Q: What are the two sequences?

A: The target is NADH-quinone oxidoreductase, or a portion of it: MTREEVLCDLRKKFKDDIIEVLDKSPKRVYIEIKPESIIQVASYIFKDLKARFNTASGVDTRYHMEILYHFLIEDINLLISLRVKLQKPKLEIDSLSTIFEGANWIEREIHEILGINFKGHPDLRRLLLPDDWPDGVYPLRRDYKEWDKNAIRDRGV

Q: And here is the starting design, a 92-residue minibinder: GELEKAREEFEEAVEEMREKADSEELEEALDELEETAEELLELVGEDPEYVIQALEFMAPWMRKASPKDRVKLARFFRAALRNLMTYYWFRQ

In silico complex, binder last:
Amino acid sequence: MTREEVLCDLRKKFKDDIIEVLDKSPKRVYIEIKPESIIQVASYIFKDLKARFNTASGVDTRYHMEILYHFLIEDINLLISLRVKLQKPKLEIDSLSTIFEGANWIEREIHEILGINFKGHPDLRRLLLPDDWPDGVYPLRRDYKEWDKNAIRDRGV
Amino acid sequence: GELEKAREEFEEAVEEMREKADSEELEEALDELEETAEELLELVGEDPEYVIQALEFMAPWMRKASPKDRVKLARFFRAALRNLMTYYWFRQ
């Protein structure tokens, strides 16, 4: 399939799941989808379009969490970036580890950094932080307001 | 390039923070780590304040931690950096 055929096919198959398509360049497209559609859309891209999963990343904005999932269709050199926005305070989404192993580790990292719950992940255990780190404390969230009380120094600025 | 150099400086500062965690030099190491984080996020056009605040929160954990747990915390800082760099690299 050509690049245009892939995008047309995705828009047609997932018209009710897609919120926005940003056609950034010949090699880069961003597709925002409803969070509840992640398994259906990612399964199609990975299994049917035979894309390679490259990686994922999460970001905290003031109003929502955002996850980008990056898939490369090598034959046409097209990077598809799936974007999901999770409305606070409900930070959960189905795990892609049920579709492919490559999602396992990166979802554990994102969970530990930002506290996003990947439903159905087989082992969402702590990877990086000490075992006695308090549950529910995610200092890299933008809306965490308690960290000044725990600082080792007073930064009155 | 410039971004990769800033990333390397941040990672070096994380290591220095770990090495000096139980010394009088912790405040200086934290200042350096915050400076490298500021440079890195400014290069990608982001306000570094929330990252600086997170570093202030996590520094007592680095000071109190066992040597094994300090290694884990350093890995966490590097993983958090990689996550941010991946996001901003692909957003462009």

Where does it sit on the target?

A: Mainly its third and fourth helices make the contact. They cover the target's loop from Leu128 to Trp147, and the fourth continues past target Ile113 to strands bearing Ser57, Val59 and His70. All structures here are generated by a model, and the effects on binding are predicted from them, not measured.

Q: What does Asp69Phe, in the binder's fourth helix, do?

A: Computed binding goes down sharply. Asp69 rests against target Pro130, close to the like charge of target Asp132. Phenylalanine removes that repulsion, yet the mutant cannot be placed reliably on the target. A large hydrophobic ring may be a poor match for this acidic loop.

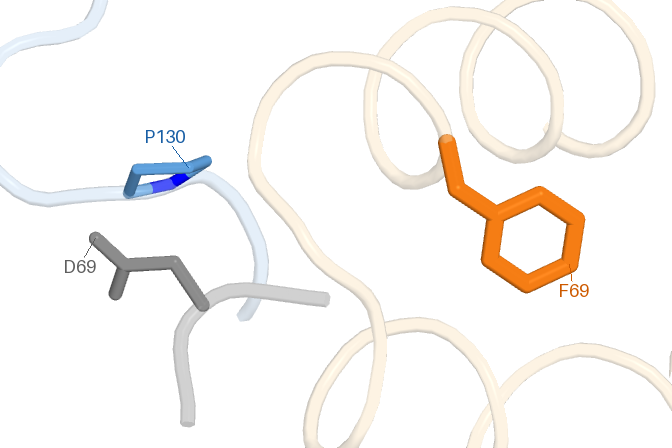
Asp69Phe overlaid on the earlier pose, with the old side chain gray, the new one orange and target Pro130 blue. Each close-up shows one of several predicted models, with close polar atoms joined by dashes; the discussion ignores those that don't recur across predictions.

Q: What about Trp61Phe, in the third helix?

A: This mutant's computed binding falls far below the starting design's. Tryptophan spans target Asp132, Trp133 and Pro134, whereas phenylalanine misses Asp132. The binder also shifts, and its Asp69 leaves target Pro130. The broader indole ring probably helps seat the helix on the loop.

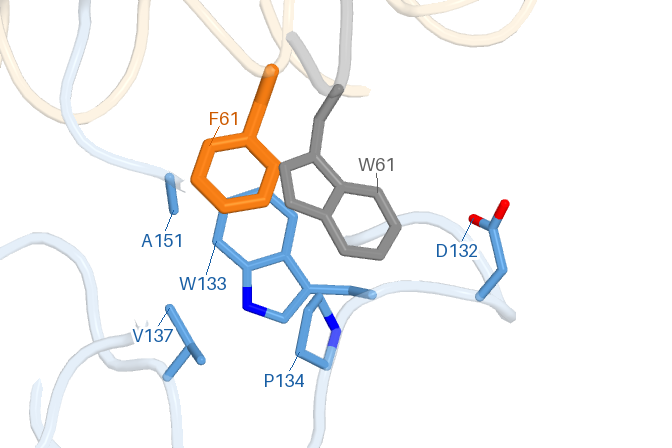
Trp61Phe beside target Asp132, Trp133 and Pro134.

Q: And Asn83Thr, in the fourth helix?

A: Computed binding is about the same, so Asn83 stays. Asparagine touches target Ser57 and Ile113 and hydrogen bonds to the backbone of Gly58. Threonine keeps Ser57 and meets target Leu140 instead. The pose moves, and new contacts from binder Glu49 and Tyr50 may offset the lost hydrogen bond and salt bridges lost elsewhere.

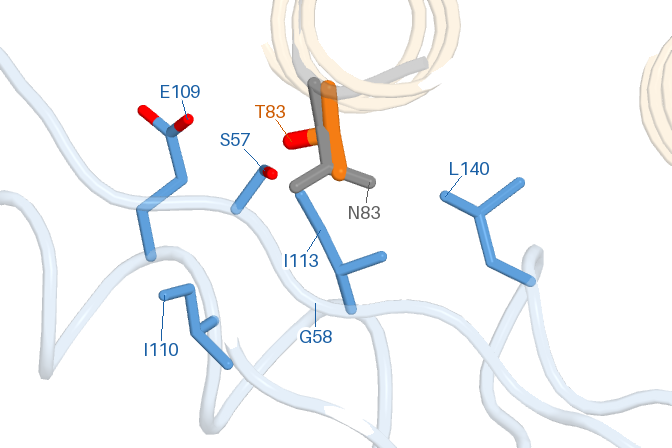
Asn83Thr with target Ser57, Gly58, Ile113 and Leu140.

Q: How does Gln53Arg, in the third helix, fare?

A: Computed binding goes up, making this the best design so far. Glutamine only grazes target Trp147, while arginine lies against target Arg142 despite their shared charge. In the shifted pose, binder Glu49 replaces Glu46 as Arg142's salt bridge partner, and binder Tyr50 and Lys72 reach target Val59 and Pro130, respectively. Binder Glu27 and Asp31 lose their bridges to target Arg153. The benefit may come from this overall reseating.

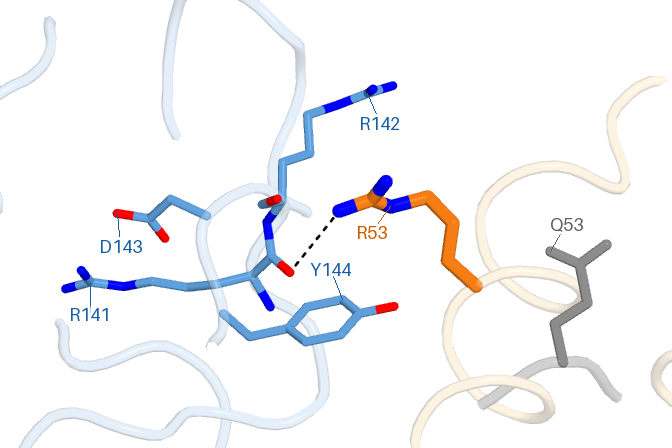
Gln53Arg near target Arg142 and Tyr144, with the old binder overlaid on the new pose.

Q: What happens when Arg91Gln is added at the end of the fourth helix?

A: It raises computed binding and is carried forward with Arg53. Both residues make a backbone hydrogen bond with target Lys24, so the local contacts don't explain the gain, though less positive charge near that lysine may help. Farther away, binder Tyr50 gains hydrogen bonds to the backbones of target Asp60 and Leu140.

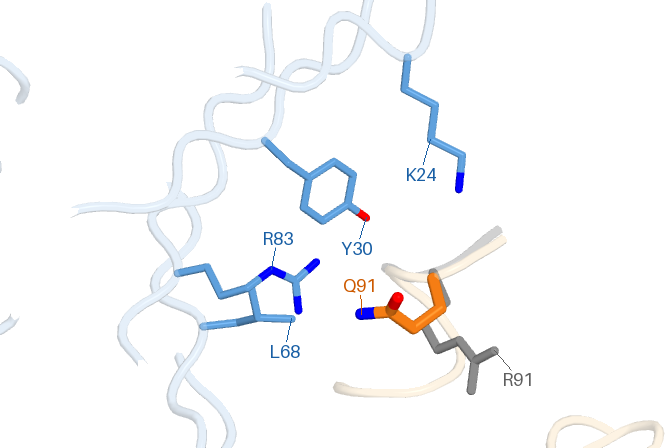
Arg91Gln with target Lys24, Tyr30, Leu68 and Arg83.

Q: What does Ala80Val do, midway along that helix?

A: Computed binding goes down against the best design so far. Alanine sits against target Ile113 and Leu140. Valine also reaches Pro139, but binder Tyr50 loses its hydrogen bonds to the target backbone. A branched side chain may prop the helix away, so an added contact need not be a net gain.

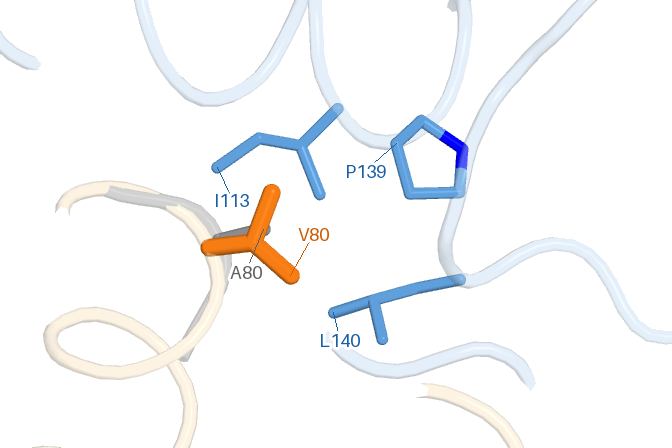
Ala80Val among target Ile113, Pro139 and Leu140.

Q: And Asp69Asn?

A: There is little change in computed binding, and Asp69 is kept. Aspartate now hydrogen bonds to the backbone of target Asp131, close to the charges of Asp131 and Asp132. Asparagine keeps the contact with target Pro130 and bonds to Asp132 instead. A small polar side chain seems to serve here, charged or not.

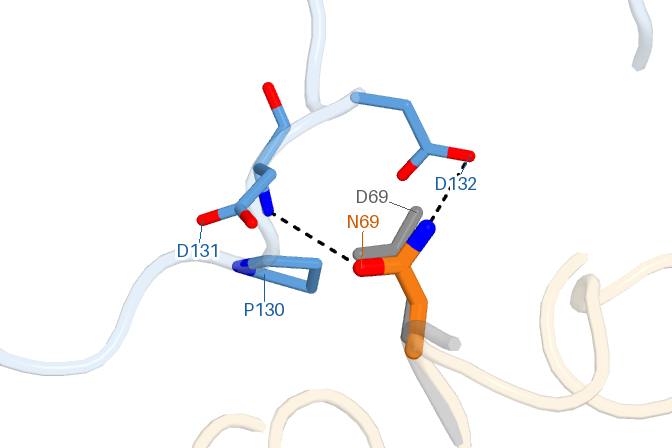
Asp69Asn beside target Pro130, Asp131 and Asp132.

Q: What comes of Ala54Leu, in the third helix?

A: A large drop in computed binding. Alanine only brushes target Pro139 and Leu140, and leucine presses against both. Meanwhile binder Asp69 and Lys72 lose target Pro130, and binder Phe76 loses target Trp133. The extra bulk probably disturbs the fit along the rest of the loop.

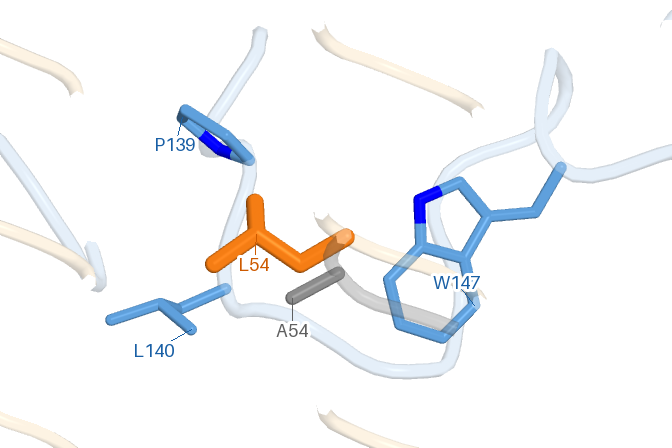
Ala54Leu with target Pro139, Leu140 and Trp147.

Q: How about Tyr50Arg/Tyr87His, which changes both helices?

A: Computed binding goes down steeply. Arg50 keeps target Val59 but gives up tyrosine's hydrogen bonds and brings positive charge near target Arg142. His87 also retains only Val59, losing target Leu68 and the hydrogen bond to Glu66. Each tyrosine combines ring packing with hydrogen bonding, and this mutant cannot show which loss matters more.

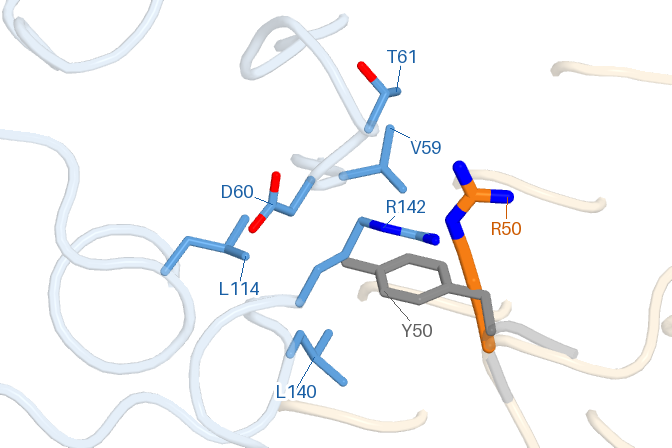
Tyr50Arg with target Val59, Asp60, Leu140 and Arg142.

Q: What does Lys64Trp do in the third helix?

A: It sends computed binding far down. Lysine has no stable target contact in the best design so far, and tryptophan merely skims target Arg153 and Arg155. The binder moves, gaining some loop contacts while its Tyr50 loses target Val59 and its backbone partners. That displacement may be the cost.

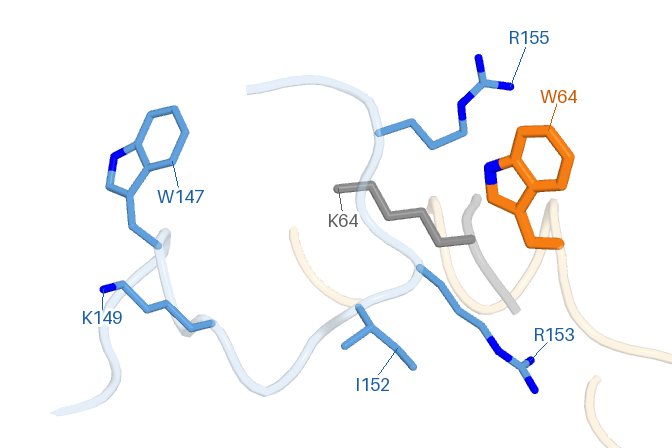
Lys64Trp near target Trp147, Arg153 and Arg155.

Q: And Leu73Gln, in the fourth helix?

A: Computed binding holds about level, and the mutation is not kept. Glutamine lies against target Pro130 and Trp133 just as leucine does, and binder Trp61 picks up target Val137. This position apparently tolerates a polar tip on a side chain of similar size.

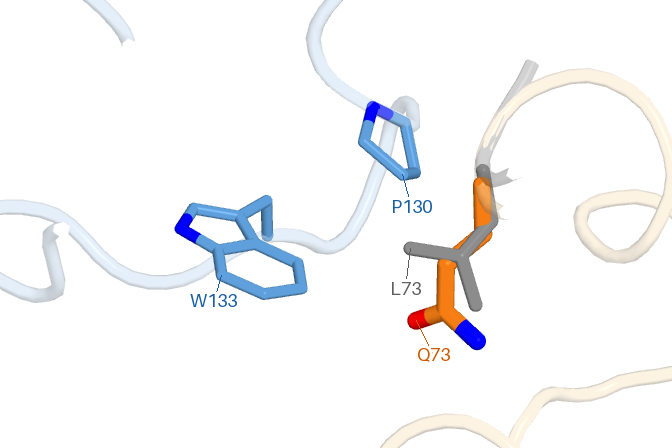
Leu73Gln against target Pro130 and Trp133.

Q: What about Phe76Tyr/Ala80Arg, a turn apart on that helix?

A: Computed binding drops a long way, and the model finds no dependable placement. Phe76 ordinarily nestles among target Glu112, Leu128, Leu129, Trp133 and Pro139, with Ala80 against target Ile113 and Leu140. A hydroxyl and a long charged side chain could each be hard to bury in this mostly hydrophobic patch, but their effects are not separated.

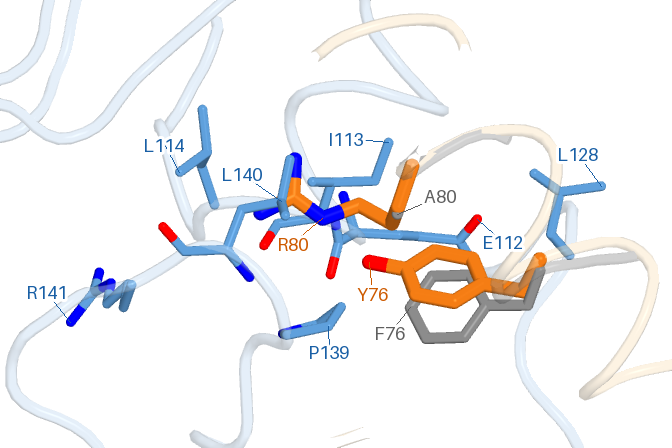
Phe76Tyr/Ala80Arg overlaid on the earlier pose, with target Glu112, Ile113, Leu128, Pro139 and Leu140.

Q: How does Tyr50Ile/Leu84Val turn out?

A: The pair lowers computed binding greatly. Ile50 makes no lasting contact where tyrosine reaches target Val59, Asp60, Leu140 and Arg142. Val84, in the fourth helix, still touches target Leu140 as leucine does, while binder Tyr87 loses its hydrogen bond to target Glu66. The contacts point toward position 50, though the smaller valine may contribute.

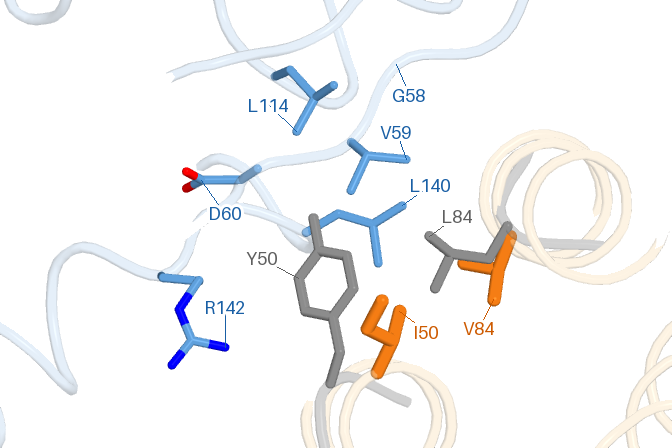
Tyr50Ile/Leu84Val with target Val59, Asp60, Leu140 and Arg142.

Q: And Trp61Glu?

A: Computed binding goes down heavily. Glutamate keeps target Trp133 but loses Pro134, and binder Tyr50 loses its hydrogen bonds too. Together with the phenylalanine mutant, this suggests that the target's tryptophan and proline favor a broad aromatic partner.

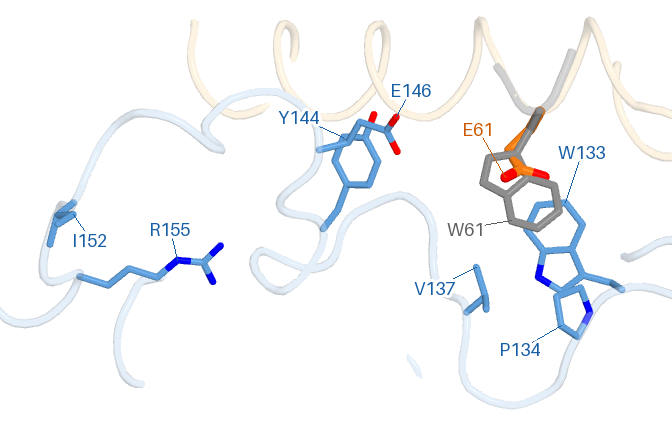
Trp61Glu near target Trp133, Pro134 and Val137.

Q: What does Asp69Leu do?

A: Computed binding is much lower, and the mutant's position on the target is uncertain. Leucine's side chain cannot replace aspartate's hydrogen bond to the backbone of target Asp131. Since phenylalanine behaves similarly and asparagine is tolerated, polarity seems to be what position 69 needs.

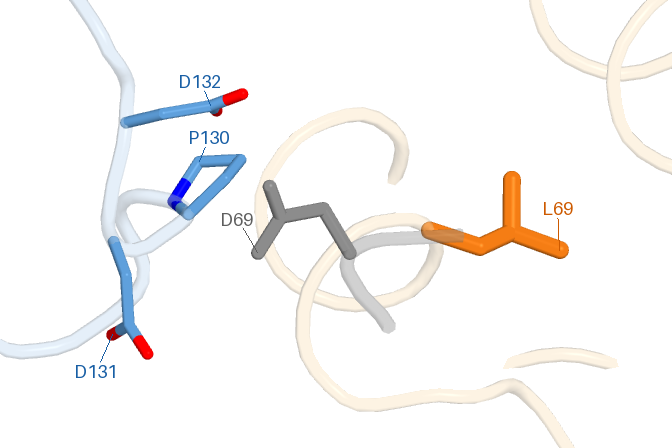
Asp69Leu overlaid on the earlier pose, with target Pro130, Asp131 and Asp132.

Q: What about Phe90Val, near the end of the fourth helix?

A: It takes computed binding down sharply. The backbone hydrogen bond with target Tyr30 survives, as does contact with His70, but valine leans on Tyr30 and no longer reaches Leu79. Binder Tyr50 also loses its hydrogen bonds. Valine is probably too short to anchor this end on the target's strands.

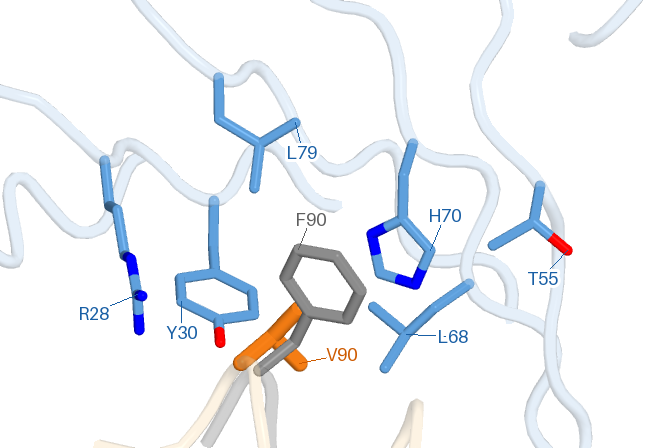
Phe90Val with target Tyr30, His70 and Leu79.

Q: And Glu56Leu/Leu73Met, in the third and fourth helices?

A: Computed binding goes up, and this becomes the best design so far. Position 56 has no persistent target contact just before or after the change, and Met73 touches target Pro130 and Trp133 as leucine does. Nearby, binder Lys68 gains a salt bridge to target Asp132, and binder Phe76 reaches Pro130. Flexible methionine may let the helix settle against the loop, but neither mutation is tested alone.

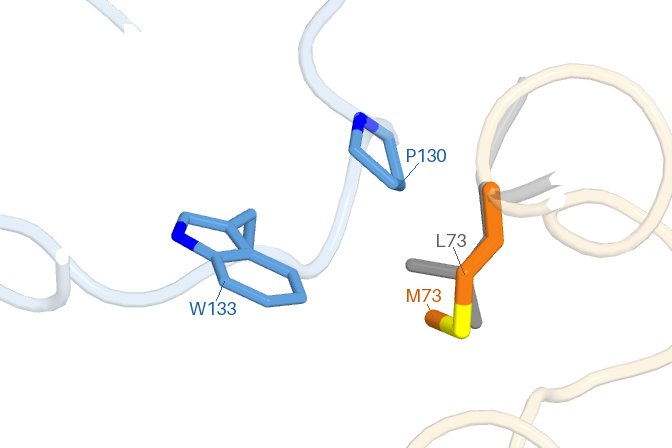
Leu73Met against target Pro130 and Trp133.

Q: What does Phe90Tyr do to that design?

A: It leaves computed binding essentially unchanged, so Phe90 stays. Tyrosine preserves the contacts with target Tyr30, His70 and Leu79, and adds Thr55 and a backbone hydrogen bond with Arg28. Given the valine result, the ring seems to be what counts.

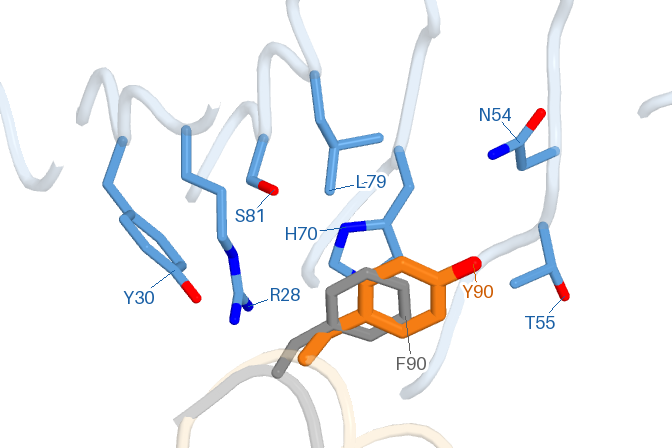
Phe90Tyr with target Arg28, Tyr30, Thr55, His70 and Leu79.

Q: Which design is best overall?

A: The one carrying Gln53Arg/Glu56Leu/Leu73Met/Arg91Gln. Its computed binding is far above the starting design's, and its interface is predicted with confidence. Its sequence is: GELEKAREEFEEAVEEMREKADSEELEEALDELEETAEELLELVGEDPEYVIRALLFMAPWMRKASPKDRVKMARFFRAALRNLMTYYWFQQ

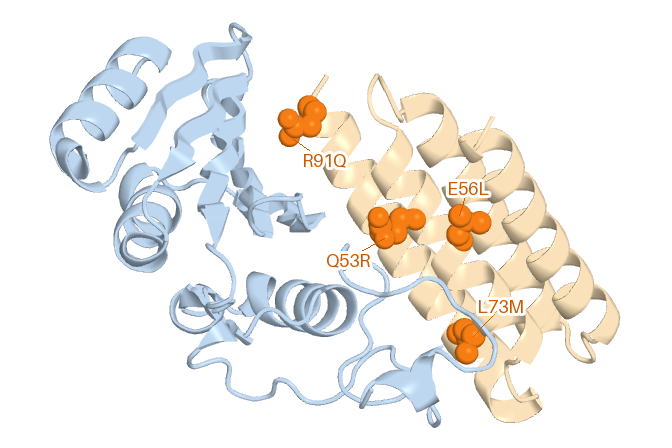
The final complex, with the target pale blue, the binder pale orange and the side chains that differ from the start as orange spheres.

Q: So what does this target want from a binder?

A: The predictions favor aromatic side chains spread along two helices. On the binder, Trp61 supplies a broad ring for target Trp133 and Pro134, and position 90 takes phenylalanine or tyrosine against target His70 and Leu79. Binder Phe76 fills the hydrophobic patch, while Tyr50 and Tyr87 combine packing with hydrogen bonds, although the evidence for these three comes from contacts and paired mutations.

Around those rings, the predictions favor alanine at binder positions 54 and 80, a small polar residue at 69, arginine at 53, glutamine at 91, and Leu56 together with Met73. They argue against extra bulk at 54 or 80, tryptophan at 64, hydrophobic residues at 69 beside the target's aspartates, and smaller replacements for the aromatic anchors.